# Design review: a minibinder against a CheW-like protein

The target was a CheW-like domain-containing protein from a Gammaproteobacteria bacterium, possibly one domain of a longer chain.

Target sequence: MNNQSENWLNPEDALSRFATPQLDAFDNDTSLHTEETQLYGFSIGHIGFLIAQNTFSEIVKNVSIYPVPNTKNWMRGLINLRGNLVPVYDLSLLLGYSKEKTRDTNLLILGKDSISVGILINRLPKHCNIAEWDIISDIPEHLSSLEAYVIKAYSSDEKIWLELNHSEYFKSIKEQIAL

The starting design was a 73-residue minibinder with three helices: HRFSAAARELVAELRREFTEENLERLLEERFRAQGDDDGLSPEERRERIRRLAREIMAGLRPLFDEVDEDERQ

This is the structural model for those sequences.
Amino acid sequence: MNNQSENWLNPEDALSRFATPQLDAFDNDTSLHTEETQLYGFSIGHIGFLIAQNTFSEIVKNVSIYPVPNTKNWMRGLINLRGNLVPVYDLSLLLGYSKEKTRDTNLLILGKDSISVGILINRLPKHCNIAEWDIISDIPEHLSSLEAYVIKAYSSDEKIWLELNHSEYFKSIKEQIAL
Amino acid sequence: HRFSAAARELVAELRREFTEENLERLLEERFRAQGDDDGLSPEERRERIRRLAREIMAGLRPLFDEVDEDERQ
Repeated sequence: MNNQSENWLNPEDALSRFATPQLDAFDNDTSLHTEETQLYGFSIGHIGFLIAQNTFSEIVKNVSIYPVPNTKNWMRGLINLRGNLVPVYDLSLLLGYSKEKTRDTNLLILGKDSISVGILINRLPKHCNIAEWDIISDIPEHLSSLEAYVIKAYSSDEKIWLELNHSEYFKSIKEQIAL
Repeated sequence: HRFSAAARELVAELRREFTEENLERLLEERFRAQGDDDGLSPEERRERIRRLAREIMAGLRPLFDEVDEDERQ
């Protein structure tokens, strides 16, 4: 009894839910608008994060996080994801927010295989239509550590949304894990 | 699920770095570096450190067991 009930019934279906489709319009006609306007996003505190185009993502449940000693409090530990040890980060703590109590913490995986990272989130990612969002250039000072990795920033409904180069950002913090 | 070579190398490093003795030493250094008198006697502080080291090892042991079982294949 190996136990479809313990896992996703079909992990490929769950994985495809977060994959950002590649928009591949032929752009020989400058009158066409080919910008990606449909992205998945998640929240950390009152800041939104958009999952960048072509970033593989998945939600993982019911996994053990193995704590690693002598690491920053925002380094929650490692998980075994299909034979790879994937680091899990508490992005709320990393950004200096207080951790809000929640029953239902979810683990969002960004990337594939050996370059994957995990982020603790409270609510599942949601579909965002960013076509009417305002592009902004001013990043709040308390988020200055992210600034070099922001691809685009938006404002919508009094909330800031960041499209982050997740690969480069998490690569840059990997050297900061140890105490 | 078969652990990658990189995962096995990481676990080997964790085993070398984190024994109960090493954890107790690291924790003692960390409390001392905080420069506080937390109101605990030396014996109470030592017991707290020992308990924390055990808890940390209990969290890592399942990972070590998983890798060991995978290698016995």

The site included a target loop bearing Y66, P69 and N70, the strands and turn from L78 to L85, and a helical region near the target's N-terminus. All structures and binding effects described here were predicted by computation rather than measured.

## 1. F18W, I56V and E66S

In the starting binder, loop residue F18 rested against target P69 and N70. In helix 3, I56 touched target P69, and E66 hydrogen-bonded to target Y66 and N80. With the three swaps, the modelled interface deteriorated sharply, and the starting design remained the current lead. No reliable binding pose emerged, so the loss could not be traced to any one swap.

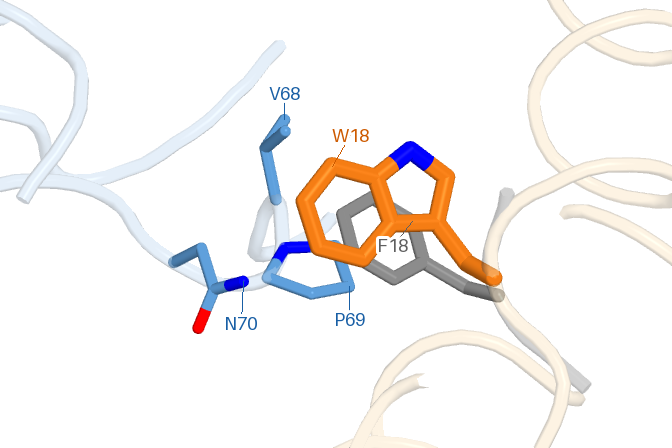
Binder F18W, with the old side chain in gray, the new in orange, and target V68, P69 and N70 in blue. In every panel, a dashed line is a polar contact in that particular model; the description keeps to bonds found in a majority of the models.

## 2. L10I, I56L and G59V

Binder L10, in helix 1, lay against target L78 and L85, while I56 met target P69 and G59 grazed target Y66 and P67. This candidate was far inferior by the score and could not be placed with confidence. Two swaps put beta-branched side chains into helices, which may have strained them.

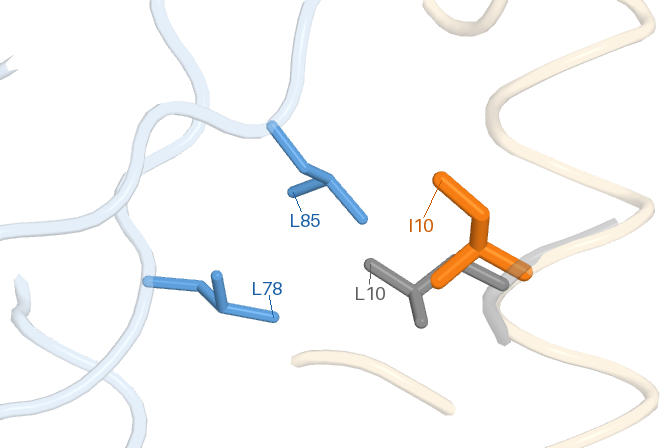
Binder L10I beside target L78 and L85.

## 3. E66D

This swap shortened the binder glutamate that hydrogen-bonded to target Y66 and N80. Predicted affinity fell. The aspartate kept the bond to Y66 but not to N80, and the pose shifted, separating binder H1 from target R82 and binder F18 from target N70. Since the charge was unchanged, the shorter reach was the likely cause.

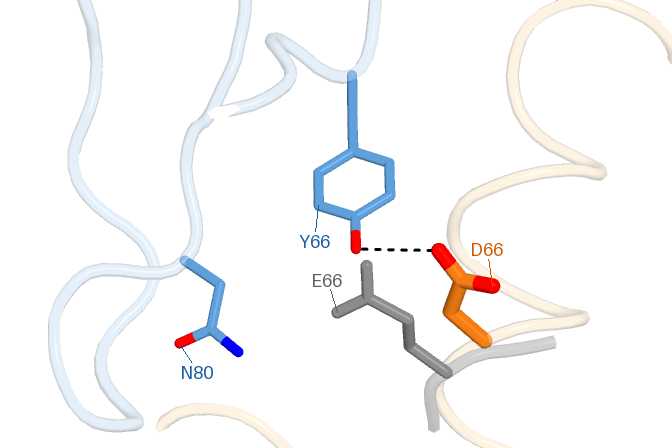
Binder E66D with target Y66 and N80.

## 4. F18V, L23I and E66D

Binder F18 and the helix 2 residue L23 both leaned on target P69, while E66 bonded to target Y66 and N80. Predicted affinity dropped steeply, leaving no trustworthy pose. E66D alone had cost less, which suggested that altered packing around P69 added to the damage.

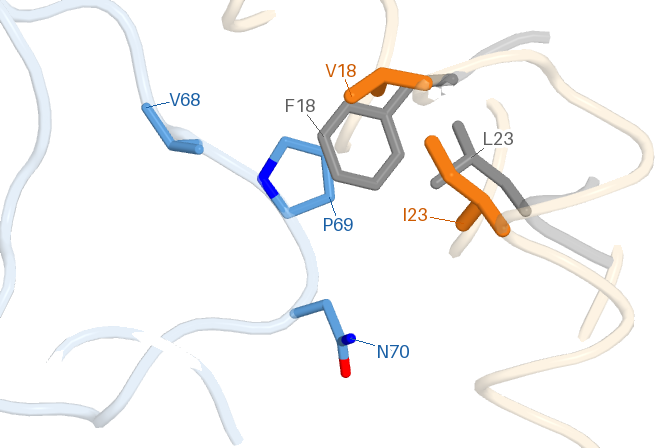
Binder F18V and L23I near target V68, P69 and N70.

## 5. S4T

S4, in the binder's opening loop, formed a backbone-to-backbone hydrogen bond with target G83 and also bonded to target N84. The modelled interface improved, and this candidate became the current lead. In a shifted pose, threonine kept the backbone pairing and traded the N84 bond for one to the backbone of G83. It retained serine's hydroxyl, and its branching may have steadied an extended conformation along the target's turn.

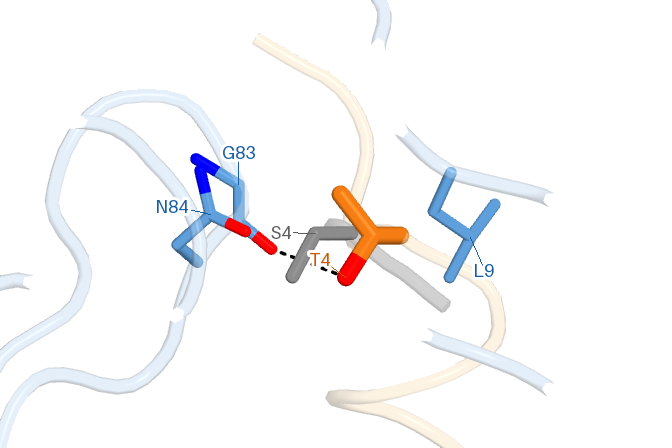
Binder S4T with target L9, G83 and N84.

## 6. F18Y

In the current lead, binder F18 sat against target P69, and this swap added only a hydroxyl to its ring. The result was far inferior by the score. No dependable pose was available to explain it, though this particular arrangement may have offered the hydroxyl too little room or no polar partner.

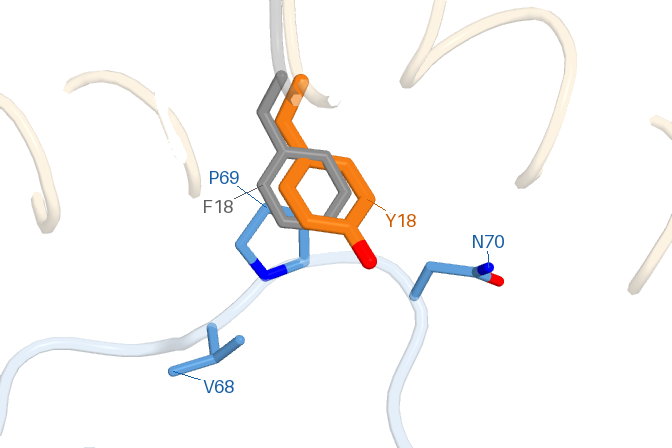
Binder F18Y beside target V68, P69 and N70.

## 7. R2T, F18Y and R30Y

Binder R2 brushed target R82 and G83, and F18 touched target P69. R30, in helix 2, hydrogen-bonded to target N70 and lay against target L179. The modelled interface deteriorated badly, with no credible pose. F18Y had done as much alone, so little could be learned about either arginine.

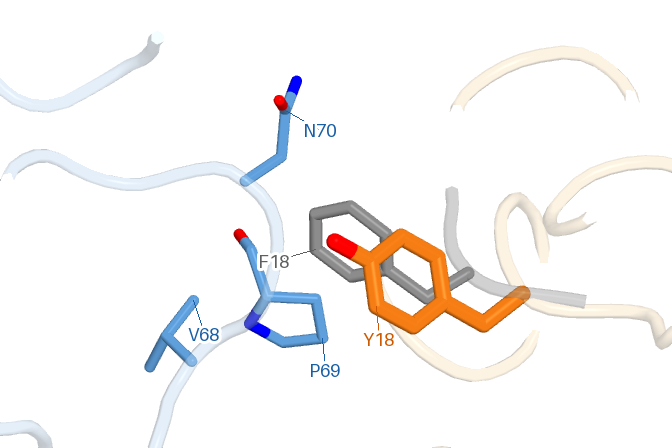
The binder's F18Y swap with target V68, P69 and N70.

## 8. H1W, T4H and L60M

Binder H1 contacted target R82, T4 bonded to target G83, and L60 in helix 3 pressed on target P69. A large fall in predicted affinity followed, and the binder's placement became uncertain. Losing the threonine hydroxyl was one plausible cause, but the swaps were not tested separately.

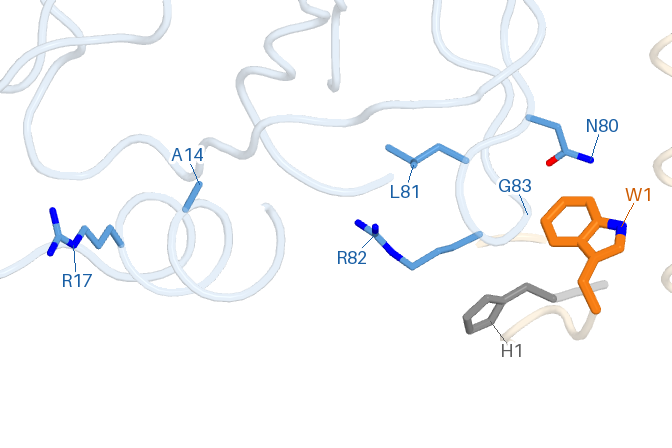
Binder H1W among target A14, R17, N80, R82 and G83.

## 9. R2Y, F18Y and E66K

Binder R2 lay at the edge of target R82 and G83, F18 met target P69, and E66 bonded to target Y66 and N80. By the score, the candidate was much inferior, and it lacked a reliable pose. Lysine could not accept hydrogen bonds as glutamate had, although F18Y alone could have accounted for the result.

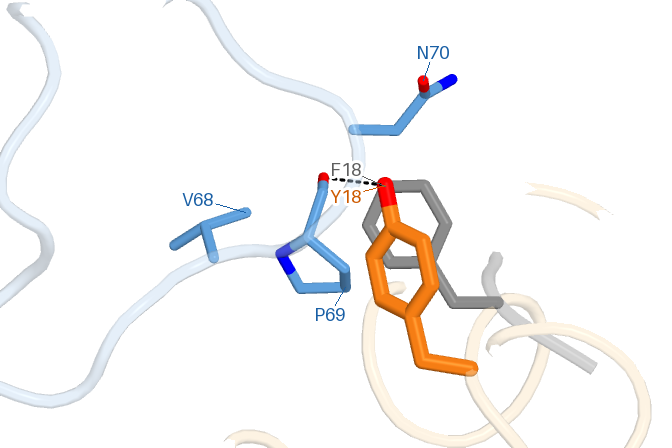
Target V68, P69 and N70 around binder F18Y.

## 10. A7N, E9D and V11F

Along binder helix 1, A7 nestled against target L85, V11 just reached it, and E9 had no lasting contact. Predicted affinity fell heavily, and no convincing complex formed. A larger, polar side chain at position 7 may have suited the leucine poorly, and asparagine and aspartate may also have weakened the helix.

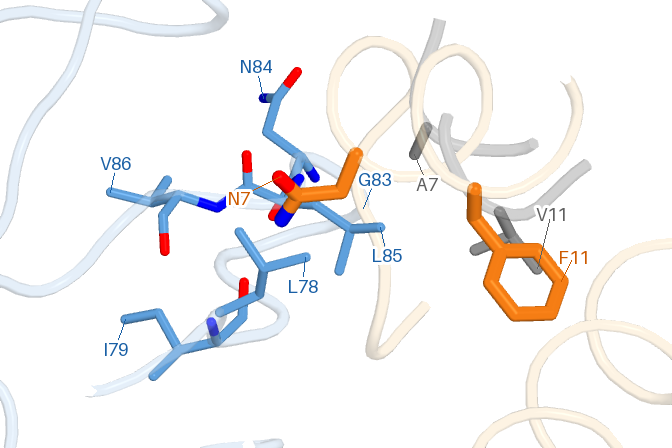
Binder A7N and V11F facing target L78, G83, N84 and L85.

## 11. L10F, I56G and P62K

Binder L10 touched target L85, while in helix 3 I56 met target P69 and P62 met target Y66. Predicted affinity rose greatly, and all three swaps joined S4T in the current lead.

F10 kept the L85 contact and also reached the target's A14, R17 and F18, bridging strand and helix. G56 only grazed target P69, and K62 still lay against target Y66. Elsewhere, binder R2 gained a backbone hydrogen bond to target N80, and T4 settled against target G83 and regained the bond to N84. Binder H1 lost target R82, and binder F3 lost target L85.

The aromatic ring's wider reach was an attractive explanation, but removing proline could also have relaxed helix 3. No candidate separated these effects.

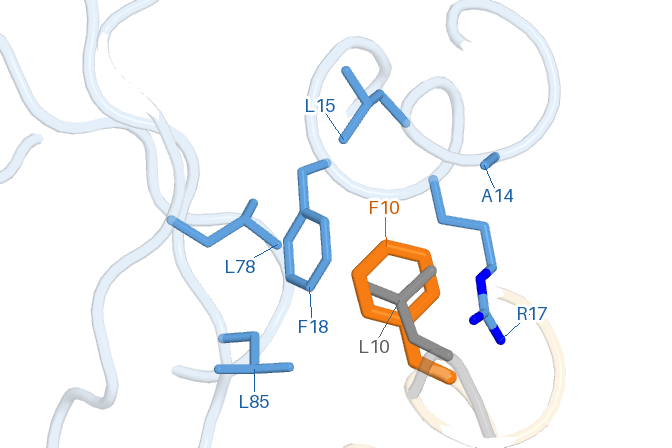
Binder L10F with target A14, R17, F18, L78 and L85.

## 12. F18Y

Binder F18 now contacted target P11, A14, V68 and P69. With tyrosine there, predicted affinity was essentially unchanged, and the current lead was kept. The ring lost A14 but held its other partners. The same swap had been very costly in candidate 6, so tolerance of the hydroxyl apparently depended on the surrounding interface.

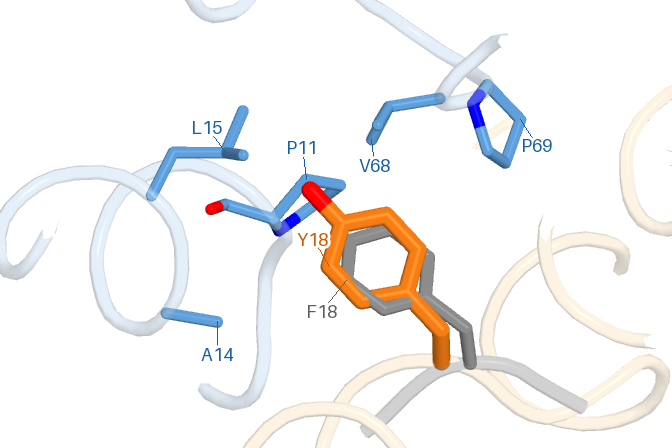
Binder F18Y amid target P11, A14, V68 and P69.

## 13. F3W, E17A and L63I

Binder F3 rested on target N80, E17 skimmed target W8, L9 and A14, and L63 in helix 3 touched target Y66 and L85. The modelled interface deteriorated markedly.

W3 added target G83 and L85, I63 added target L78, and A17 made no stable contact. However, binder R2 lost its backbone bond to target N80, A7 left target L85, and E66 no longer lay against target Y66. The new packing may have displaced more useful interactions.

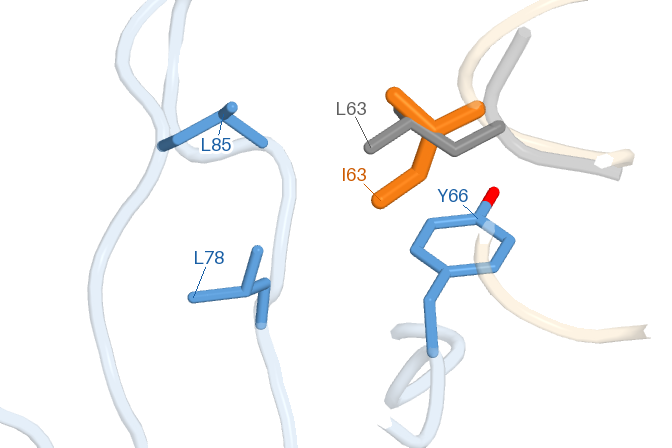
Binder L63I with target Y66, L78 and L85.

## 14. A6R

A6, in binder helix 1, had no persistent target partner. The candidate was about level by the score and was not carried forward. Arginine reached target A19, but this contact was probably too peripheral to matter.

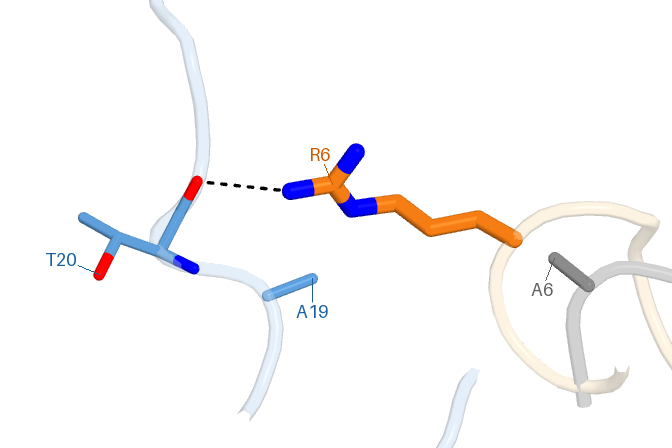
Binder A6R near target A19 and T20.

## 15. F31L

Binder F31, in helix 2, made no sustained contact with the target. Predicted affinity hardly moved, and the current lead stood. Leucine also stayed clear of the target, and presumably served about as well in the binder's own fold.

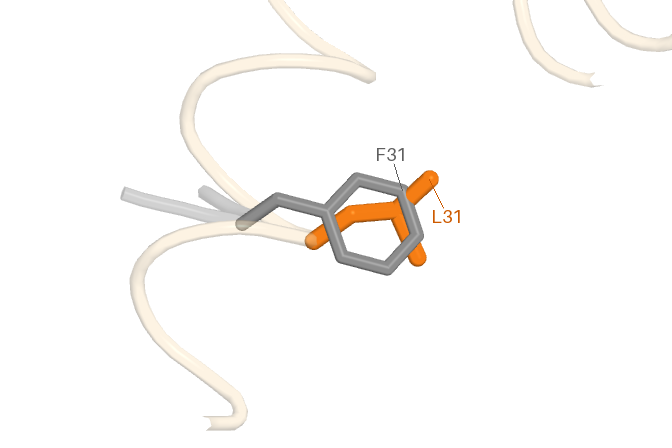
Binder F31L, with no target residue close enough to be drawn.

## 16. A7Q, E17D and L26D

Binder A7 sat against target L85, E17 lightly touched target W8, L9 and A14, and L26 in helix 2 leaned on target N70. This candidate proved far inferior by the score and gave no dependable pose. As in candidate 10, a larger polar residue at position 7 was a suspect, as was the new charge at position 26.

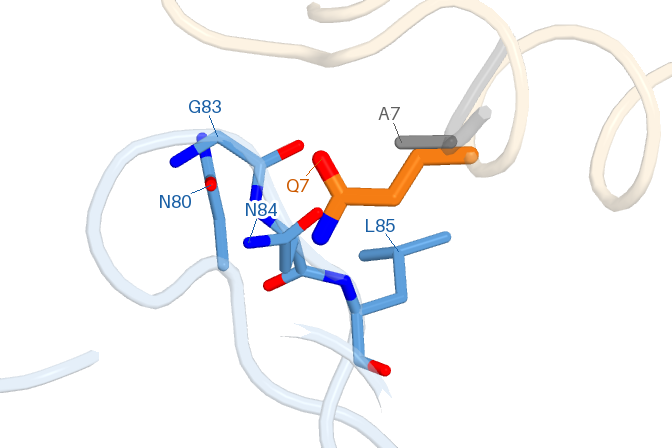
Binder A7Q beside target N80, G83, N84 and L85.

## 17. T4R, F10Q and L23W

Binder T4 bonded to target G83 and N84, F10 bridged target L85 and the helix around A14, and L23 touched target P69. Predicted affinity fell sharply. The pose shifted, and although W23 still met P69, neither R4 nor Q10 held a steady contact. Losing both the hydrogen bonds and the aromatic bridge probably released that side of the binder.

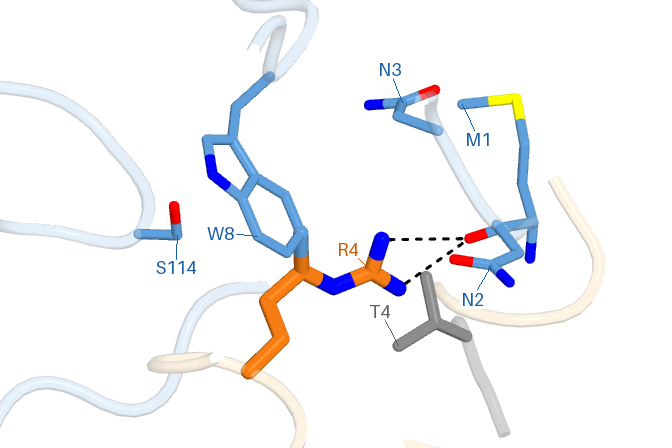
Binder T4R with target M1, N2, N3, W8 and S114.

## The final design and what the target favored

The best design was candidate 11, carrying S4T, L10F, I56G and P62K. It was far superior to the start by the score, and its interface was predicted with confidence.

Final sequence: HRFTAAAREFVAELRREFTEENLERLLEERFRAQGDDDGLSPEERRERIRRLAREGMAGLRKLFDEVDEDERQ

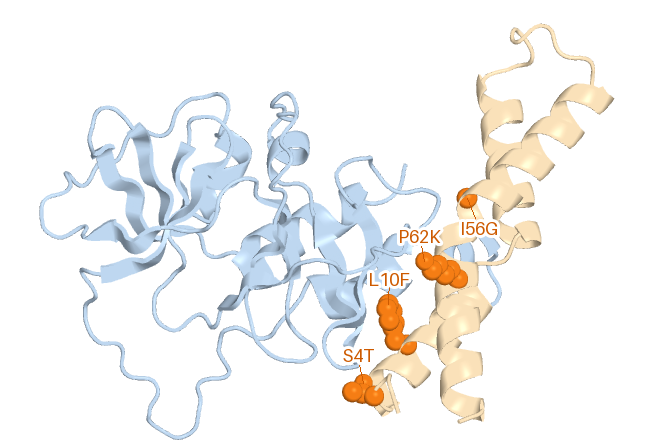
The whole final complex, with the target in pale blue, the binder in pale orange and side chains that differ from the start as orange spheres.

The predictions favored a binder whose opening loop hydrogen-bonded along target N80, G83 and N84, with threonine at position 4. Around target L85, they favored a small A7, a hydrophobic L63 and an aromatic F10 that also reached the target helix, although the gain with F10 came together with G56 and K62.

Binder F18, L23 and L60 supplied nonpolar cover for target P69, and glutamate served better than aspartate at binder position 66, beside target Y66. Polar contacts included a salt bridge from binder E13 to target R17, and hydrogen bonds from binder R25 and R30 to target S5 and N70, respectively.

The predictions disfavored candidates with bulky residues at binder position 4, polar ones at 7 or 10, or reshaped side chains at 3 and 63, though all that evidence came from combined swaps. Phenylalanine was the safest choice at position 18, with tyrosine tolerated only in the later interface. Extra contacts alone did not ensure higher predicted affinity, particularly when existing ones were lost.